# Nanobody design against a Kriegella HMA domain-containing protein

The target was an HMA domain-containing protein from Kriegella, possibly just one domain of it. The binder was a 116-residue nanobody (VHH).

Target sequence: MVEVYRTNIRDERQADFLVKRLQEKYPTYKINFDLEDCDNILRVEGKELSAQTEHICGILEDFGFKAIILEDIPNEVSNGIE

Starting nanobody: EVQLVESGGGQVETGGSLRLSCQASGSTSSIYIMAWFRQRPGKEREFVATITLDNGPPTYGSSVKGRFTISRDNAKSTVYLQMNSLKPEDTAVYYCYAQLESSESWGQGTQVTVSS

In silico complex, binder last:
Amino acid sequence: MVEVYRTNIRDERQADFLVKRLQEKYPTYKINFDLEDCDNILRVEGKELSAQTEHICGILEDFGFKAIILEDIPNEVSNGIE
Amino acid sequence: EVQLVESGGGQVETGGSLRLSCQASGSTSSIYIMAWFRQRPGKEREFVATITLDNGPPTYGSSVKGRFTISRDNAKSTVYLQMNSLKPEDTAVYYCYAQLESSESWGQGTQVTVSS
Repeated sequence: MVEVYRTNIRDERQADFLVKRLQEKYPTYKINFDLEDCDNILRVEGKELSAQTEHICGILEDFGFKAIILEDIPNEVSNGIE
Repeated sequence: EVQLVESGGGQVETGGSLRLSCQASGSTSSIYIMAWFRQRPGKEREFVATITLDNGPPTYGSSVKGRFTISRDNAKSTVYLQMNSLKPEDTAVYYCYAQLESSESWGQGTQVTVSS
């Protein structure tokens, strides 16, 4: 399962620092940032991830950053009419 | 390799101030970020503050924001933590931290005790 978070992290060094902090808490998760994305995306992949969403956001806030989960909206992708 | 030596810890009364120092030595040109963490009695180690090599905007843990200030001497690979308006709950062992490209280093810690 993968969850995606919008963040306010803009510096690659800060992102790498945060990956290490998150990896200590979730050693089996795959964690990375995409700072080329305008939302400064954090991606987290792992088991039972939905139970950890609030804790992950709380960790980033404890380091002085912000994170908001970006939920998929199923069944909206084909809503477009030409 | 990088070695970190903290100094400046001690005992102070509530409302007082302390300034911690952390001096890095060794292969210091590889350091990305320096930071302070602390471990309060019976608690897990928690984040206090970070600073980057280029003195970009520092970040702070929510419990110390507005009271603590991290700064760096660019010439000396030294980081400071100015702690003002200290409270008994700031009592902890304070650890200096350095992150390099492929590794990290921790100091041995310095005790800060805030009495009522």

The target site was mostly helical, with Phe17 and Phe63 among the polar residues Arg13, Gln14, Asp16, Lys20, Arg21, Glu24, Lys25 and Asp62. Loops contributed Asp11, Gly64 and Phe65.

Nothing here was measured: all structures and outcomes were computed. Each trial swapped nanobody residues in the baseline, the best design up to that point. Numbering runs sequentially along each chain, not by an antibody scheme.

## Trial 1

Tyr32→Gln, Pro57→Ala and Gln99→Phe came together. Tyr32 (CDR1) had rested on target Arg13, Pro57 (CDR2) had grazed Gln14, and Gln99 (CDR3) had lain against Phe17 and Lys20.

Our model estimated that the swaps boosted binding, and they were kept. Gln32 and Ala57 retained the old contacts, while Phe99 also reached target Asp16. Binder Glu104 settled against Lys20, although framework Phe37 and Phe47 left target Phe17. No single swap could be credited.

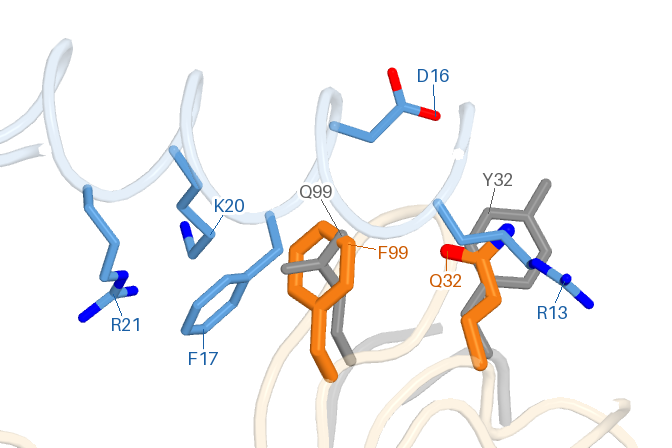
Gln99→Phe and Tyr32→Gln near target Arg13, Phe17 and Lys20, with old side chains gray, new ones orange and target residues blue. Throughout, dashed lines are the polar contacts of just the one model drawn; only those that persist from model to model count as bonds in the text.

## Trial 2

Thr59→Ile in CDR2 accompanied Phe99→Thr. Thr59 had hydrogen-bonded to the backbone of target Phe63 and touched Phe65; Phe99 had covered Asp16, Phe17 and Lys20.

The predicted interaction lost much of its strength against the baseline, and no reliable binding geometry emerged. Isoleucine lacks the hydroxyl for that hydrogen bond and threonine has less reach than phenylalanine, so either could have been responsible.

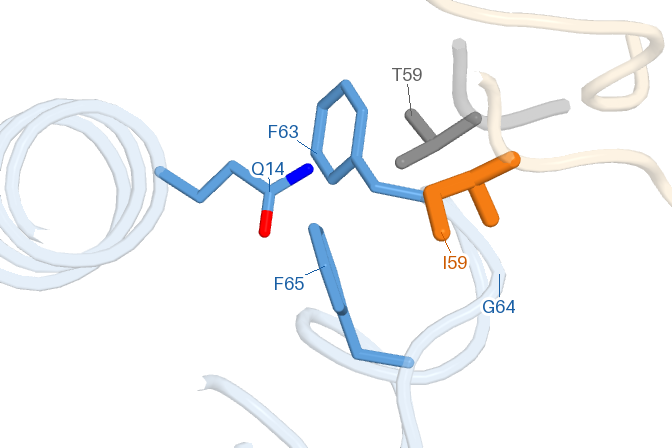
Thr59→Ile beside target Phe63, Gly64 and Phe65.

## Trial 3

Thr52→Val changed a CDR2 residue that leaned on target Arg13.

With valine introduced, the predicted verdict for binding was improvement, and the swap was carried forward. Val52 touched both Arg13 and Gln14, and binder Phe37 returned to target Phe17. Replacing a hydroxyl with a methyl preserved the shape and probably suited the nonpolar stems of Arg13 and Gln14.

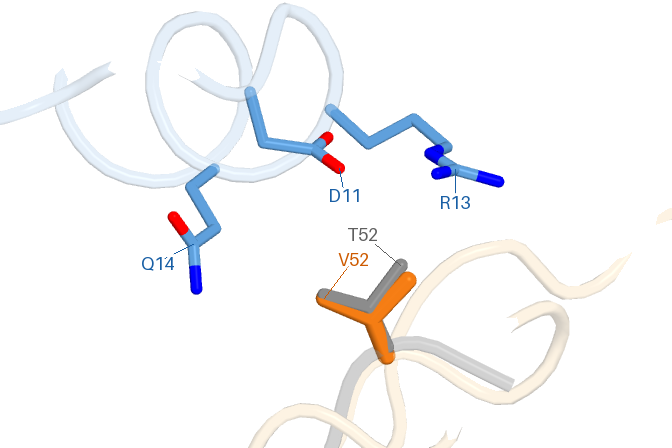
Thr52→Val beside target Asp11, Arg13 and Gln14.

## Trial 4

This trial combined Ile33→Met, Asp54→Tyr and Phe99→Trp. Ile33 (CDR1) had contacted target Arg13, Gln14 and Phe17, Asp54 (CDR2) had formed a salt bridge with Arg13, and Phe99 had spanned Asp16, Phe17 and Lys20.

Our model estimated that binding was greatly diminished, and it could not place the nanobody with confidence. Losing the acid or crowding target Phe17 with larger side chains were both plausible causes.

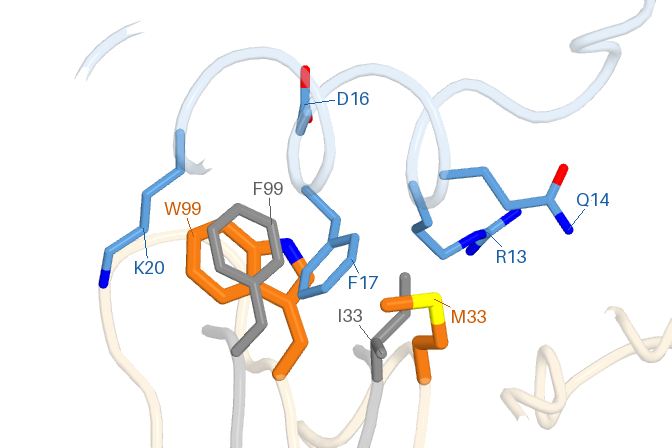
Phe99→Trp and Ile33→Met near target Arg13, Phe17 and Lys20.

## Trial 5

Gln32→Arg was paired with Thr50→Tyr in CDR2. Gln32 had touched target Arg13, and Thr50 had touched Phe17.

The variant's computed interaction was weaker than the baseline's. Tyr50 reached target Phe17, Phe63 and Phe65 and hydrogen-bonded to the Phe63 backbone. However, Arg32 put a positive charge against Arg13, which lost its packing with binder Ile33, Val52 and Asp54. Repulsion, or displacement by the bulky tyrosine, may have outweighed the new contacts.

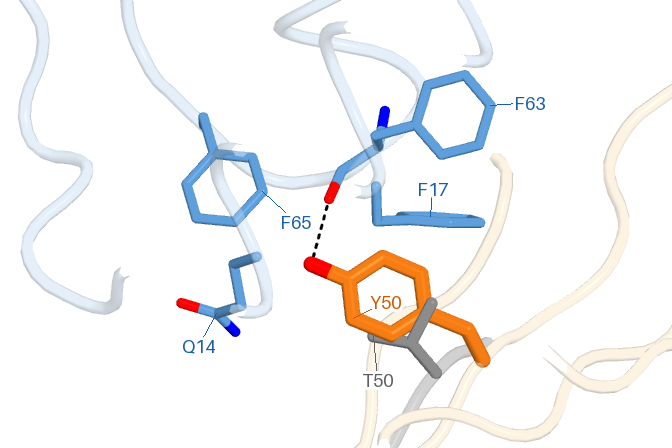
Thr50→Tyr among target Phe17, Phe63 and Phe65.

## Trial 6

Glu104→Asn replaced a CDR3 acid that lay against target Lys20 and formed a salt bridge with Arg21, close to the similarly charged Glu24.

The predicted verdict was impaired binding. Asn104 only brushed Lys20, binder Phe37 left target Phe17, and binder Tyr97 stopped packing against Arg21. The salt bridge was apparently worth more than any relief from repulsion by Glu24.

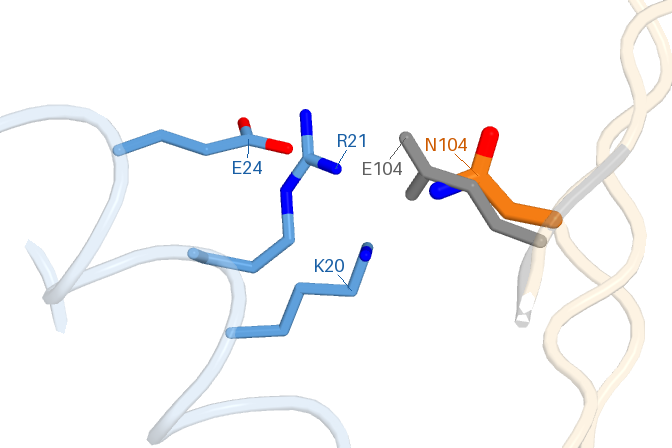
Glu104→Asn beside target Lys20, Arg21 and Glu24.

## Trial 7

Tyr97→Ala removed a CDR3 ring that rested on target Phe17 and Arg21 and hydrogen-bonded to the latter.

Our model estimated that this swap sharply diminished binding. Ala97 made no lasting contact, binder Phe99 lost target Asp16 and Lys20, and binder Val52 lost Arg13. Tyrosine, offering both a ring and a hydroxyl, probably anchored the surrounding interface.

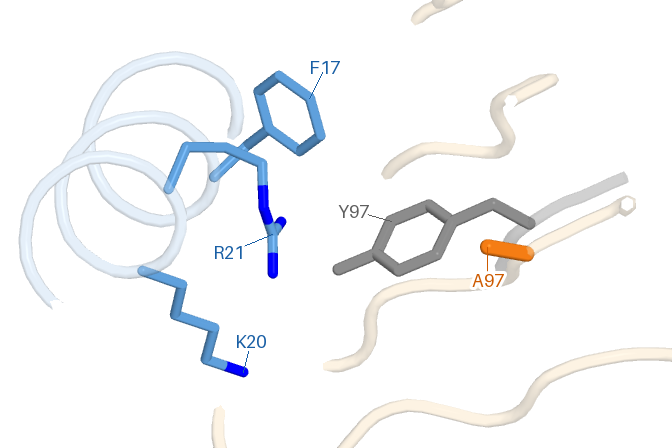
Tyr97→Ala near target Phe17, Lys20 and Arg21.

## Trial 8

Ile33→Leu came with Asp54→Glu. Ile33 had touched target Arg13, Gln14 and Phe17, while Asp54 had paired with Arg13.

The predicted interaction gained strength over the baseline, and both swaps were retained. Leu33 touched only Phe17, Glu54 preserved the salt bridge, and binder Tyr97 lost its packing on target Arg21. The longer acid may have met Arg13 more comfortably, but the contacts did not explain the gain.

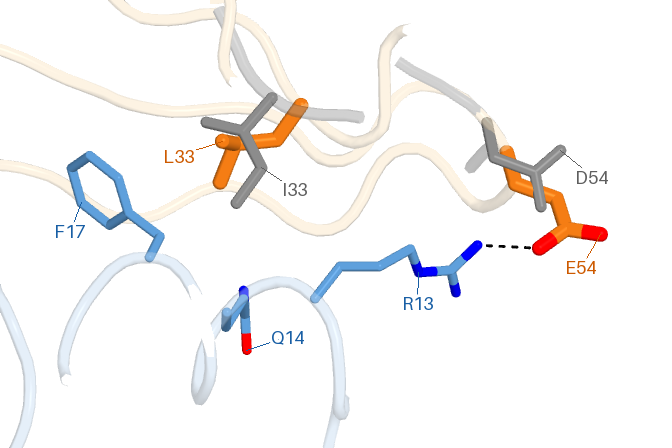
Ile33→Leu and Asp54→Glu beside target Arg13, Gln14 and Phe17.

## Trial 9

Pro58→Ser (CDR2) and Ser102→Tyr (CDR3) altered residues that had no persistent contact with the target.

The computed verdict for binding was improvement, so both joined the baseline. Ser58 just grazed target Gln14, and Tyr102 made no stable contact. An effect on loop shape was possible, though the contacts offered no explanation.

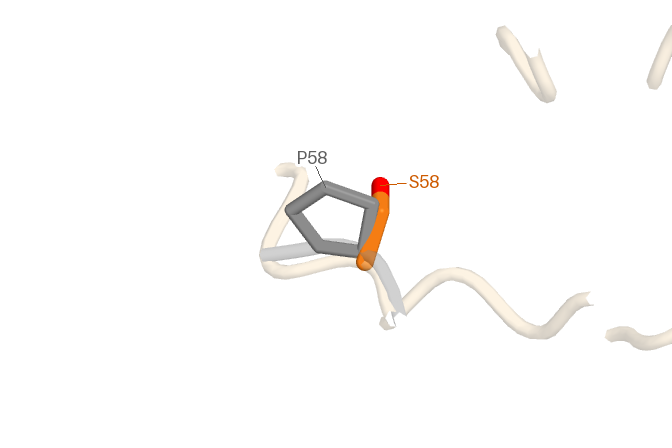
Pro58→Ser, with no target residue near enough to be drawn.

## Trial 10

Glu54→Tyr was combined with Ala57→Asn. Glu54 had formed the salt bridge to target Arg13, and Ala57 had brushed Gln14.

Our model estimated that the pair diminished binding. Tyr54 still lay against Arg13, and Asn57 gained a hydrogen bond to target Asp11. That bond probably failed to make up for the missing charge pair.

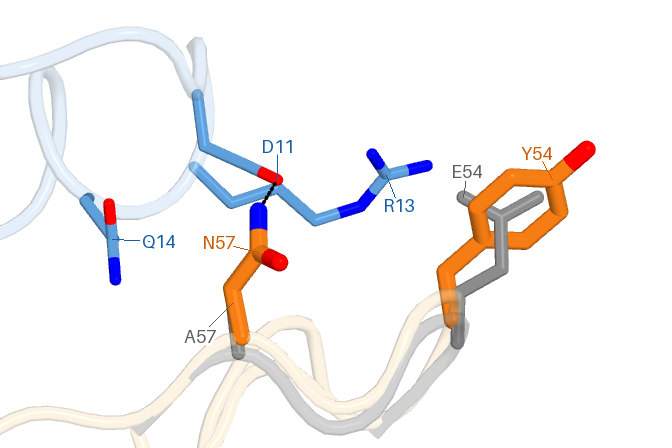
Glu54→Tyr and Ala57→Asn near target Asp11, Arg13 and Gln14.

## Trial 11

Val52→Asn accompanied Phe99→Lys. Val52 had nestled against target Asp11, Arg13 and Gln14, and Phe99 against Asp16, Phe17 and Lys20.

The modelled interaction fell far below the baseline, with no dependable docking arrangement. Lysine would have brought positive charge near target Lys20, while asparagine made a nonpolar contact polar. Either could have hurt.

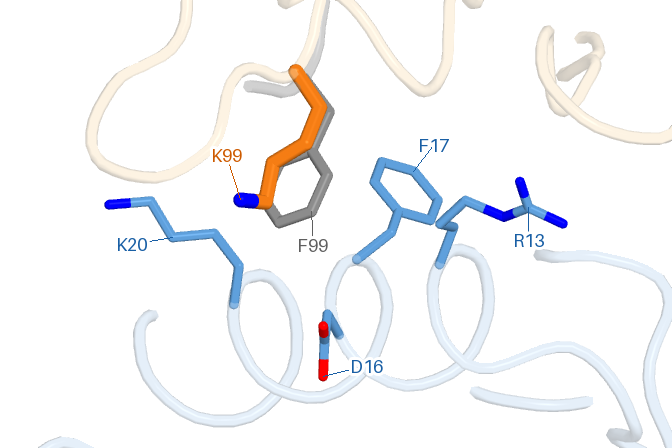
Phe99→Lys overlaid on the earlier design's pose, near target Asp16, Phe17 and Lys20.

## Trial 12

Leu33→Ile was paired with Glu104→Arg. Leu33 had touched target Phe17; Glu104 had engaged Lys20 and Arg21.

The predicted verdict was severe impairment. Ile33 recovered its contacts with target Arg13 and Gln14, but Arg104 hardly reached Lys20, and binder Phe37 left Phe17. Since earlier baselines had carried isoleucine, the charge reversal opposite Lys20 and Arg21 was the likelier cause.

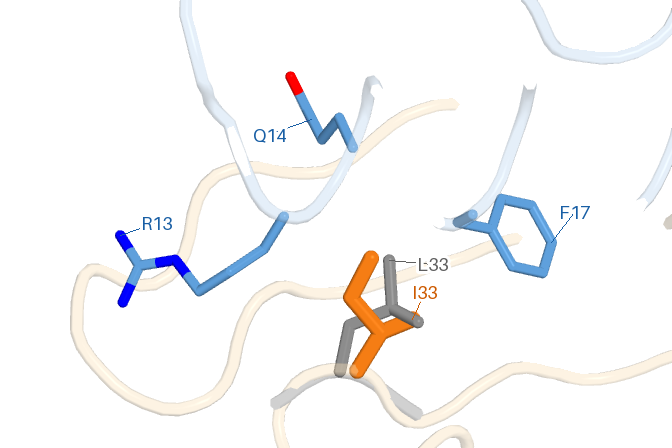
Leu33→Ile beside target Arg13, Gln14 and Phe17.

## Trial 13

Asn55→Gln in CDR2 came with Phe99→Arg. Asn55 had hydrogen-bonded to target Asp11, and Phe99 had covered Asp16, Phe17 and Lys20.

Our model estimated that binding was greatly diminished. The nanobody shifted: Gln55 only skimmed target Arg13, binder Glu54 no longer packed against it, and Arg99 sat near Lys20. Charge repulsion and the lost hydrogen bond may both have contributed.

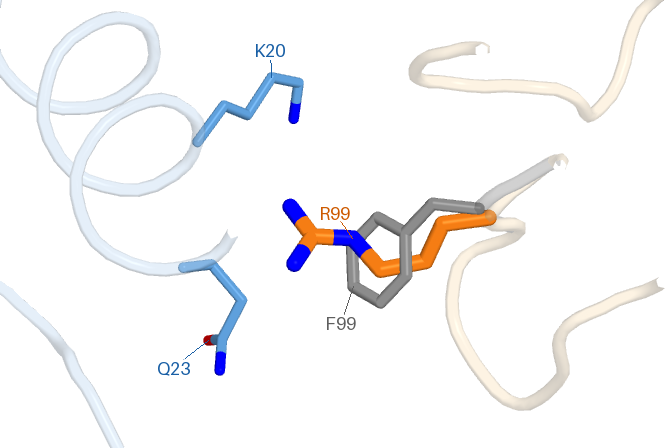
Phe99→Arg near target Lys20 and Gln23, with the old binder overlaid on the new pose.

## Trial 14

Phe99→Gln alone restored the starting residue where the ring had contacted target Asp16, Phe17 and Lys20.

The predicted interaction kept about the same strength, and Phe99 stayed in the baseline. Gln99 packed against Asp16 and Phe17, with hydrogen bonds to Asp16 and the backbone of Arg13 and Phe17. Binder Leu33 also reached target Gln14. Polar bonds apparently substituted for the ring, which cautioned against crediting Phe99 for the gain in trial 1.

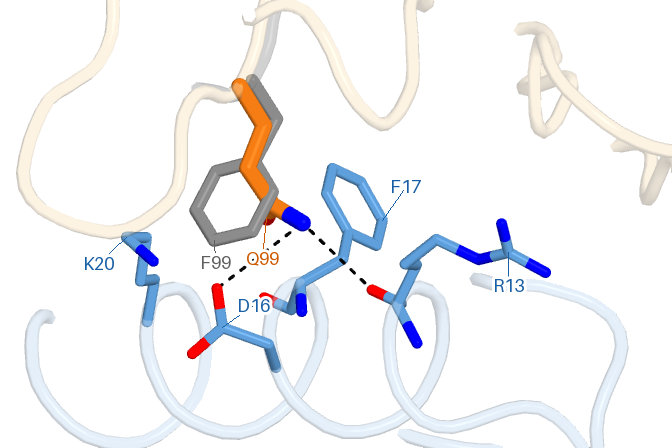
Phe99→Gln among target Arg13, Asp16, Phe17 and Lys20.

## Trial 15

This trial combined Asn55→Gly, Ser58→Asp and Tyr97→Gln. Asn55 had bonded to target Asp11, Ser58 had grazed Gln14, and Tyr97 had engaged Phe17 and Arg21.

The computed verdict for binding was impairment. Gly55 lost contact, Asp58 still grazed Gln14, and Gln97 scarcely reached Phe17 and Arg21. Binder Glu54 traded packing on target Arg13 for a backbone hydrogen bond. Losing the tyrosine probably mattered, as in trial 7, though it was not isolated here.

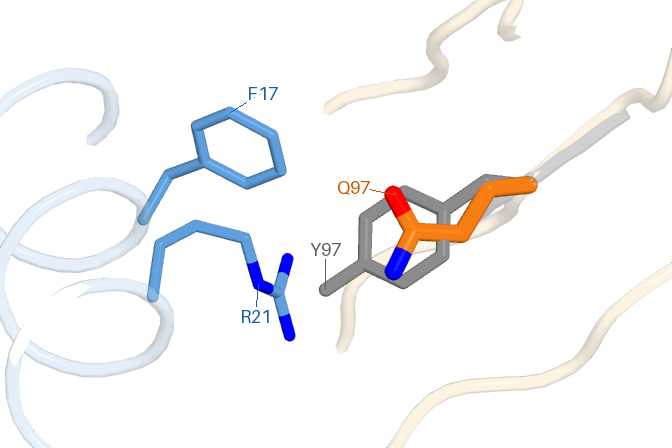
Tyr97→Gln beside target Phe17 and Arg21.

## Trial 16

Thr59→Ile, Phe99→Ala and Glu104→Tyr came together. Thr59 had bonded to the target's Phe63 backbone and touched Gly64 and Phe65, Phe99 had covered Asp16, Phe17 and Lys20, and Glu104 had engaged Lys20 and Arg21.

Our model estimated that the swaps sharply diminished binding. Ile59 touched target Gln14, Phe63 and Phe65 without the hydrogen bond, while Ala99 and Tyr104 made no lasting contact. Binder Phe37 left Phe63. New contacts from binder Glu44 to target Lys25 (a salt bridge) and binder Thr50 to target Phe17 apparently could not compensate.

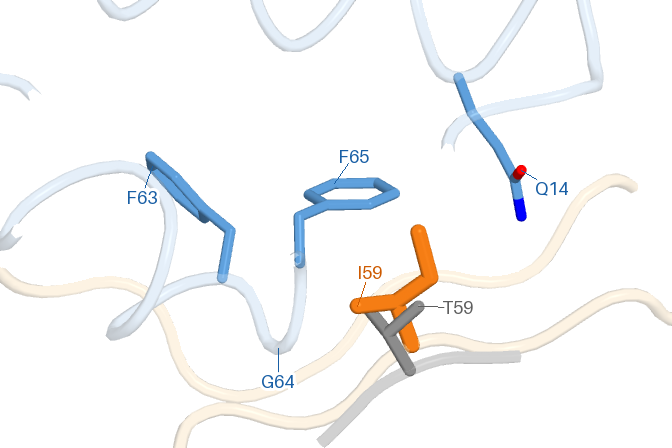
Thr59→Ile near target Gln14, Phe63, Gly64 and Phe65.

## The final design

The best design came from trial 9 and carried Tyr32→Gln, Ile33→Leu, Thr52→Val, Asp54→Glu, Pro57→Ala, Pro58→Ser, Gln99→Phe and Ser102→Tyr. It was predicted to bind far better than the start, with a confidently modelled interface.

Final nanobody: EVQLVESGGGQVETGGSLRLSCQASGSTSSIQLMAWFRQRPGKEREFVATIVLENGASTYGSSVKGRFTISRDNAKSTVYLQMNSLKPEDTAVYYCYAFLEYSESWGQGTQVTVSS

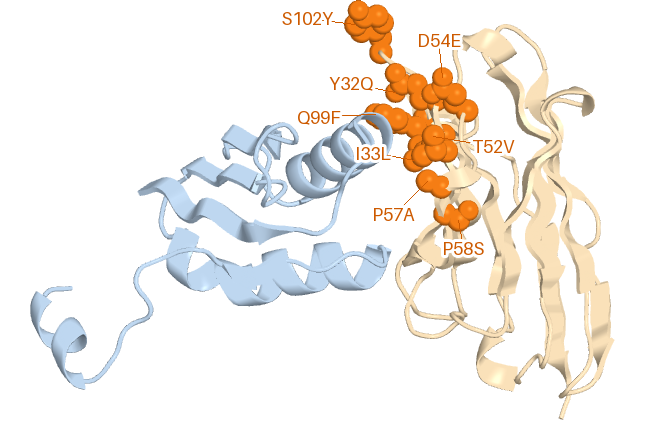
The whole final complex, with the target pale blue, the binder pale orange and side chains that differ from the start as orange spheres.

## What this target wants

The predictions favored nonpolar cover for target Phe17 and Phe63, flanked by acids facing the arginines. Binder Leu33, Phe37, Phe47 and Tyr97 supplied that cover, with Tyr97 also hydrogen-bonding to Arg21. Binder Glu104 paired with target Arg21 and Glu54 with Arg13, while nonpolar valine at 52 was preferred to threonine.

Binder position 99 accepted phenylalanine or glutamine, both neutral and able to reach target Asp16 and Phe17. Binder Asn55 and Thr59 added hydrogen bonds to Asp11 and the Phe63 backbone, although neither was tested alone.

The predictions argued most directly against removing Tyr97 or the acid at 104. On evidence from combined swaps, they also disfavored positive charge at binder positions 32, 99 and 104, loss of the acid at 54, and much smaller or bulkier residues at 99.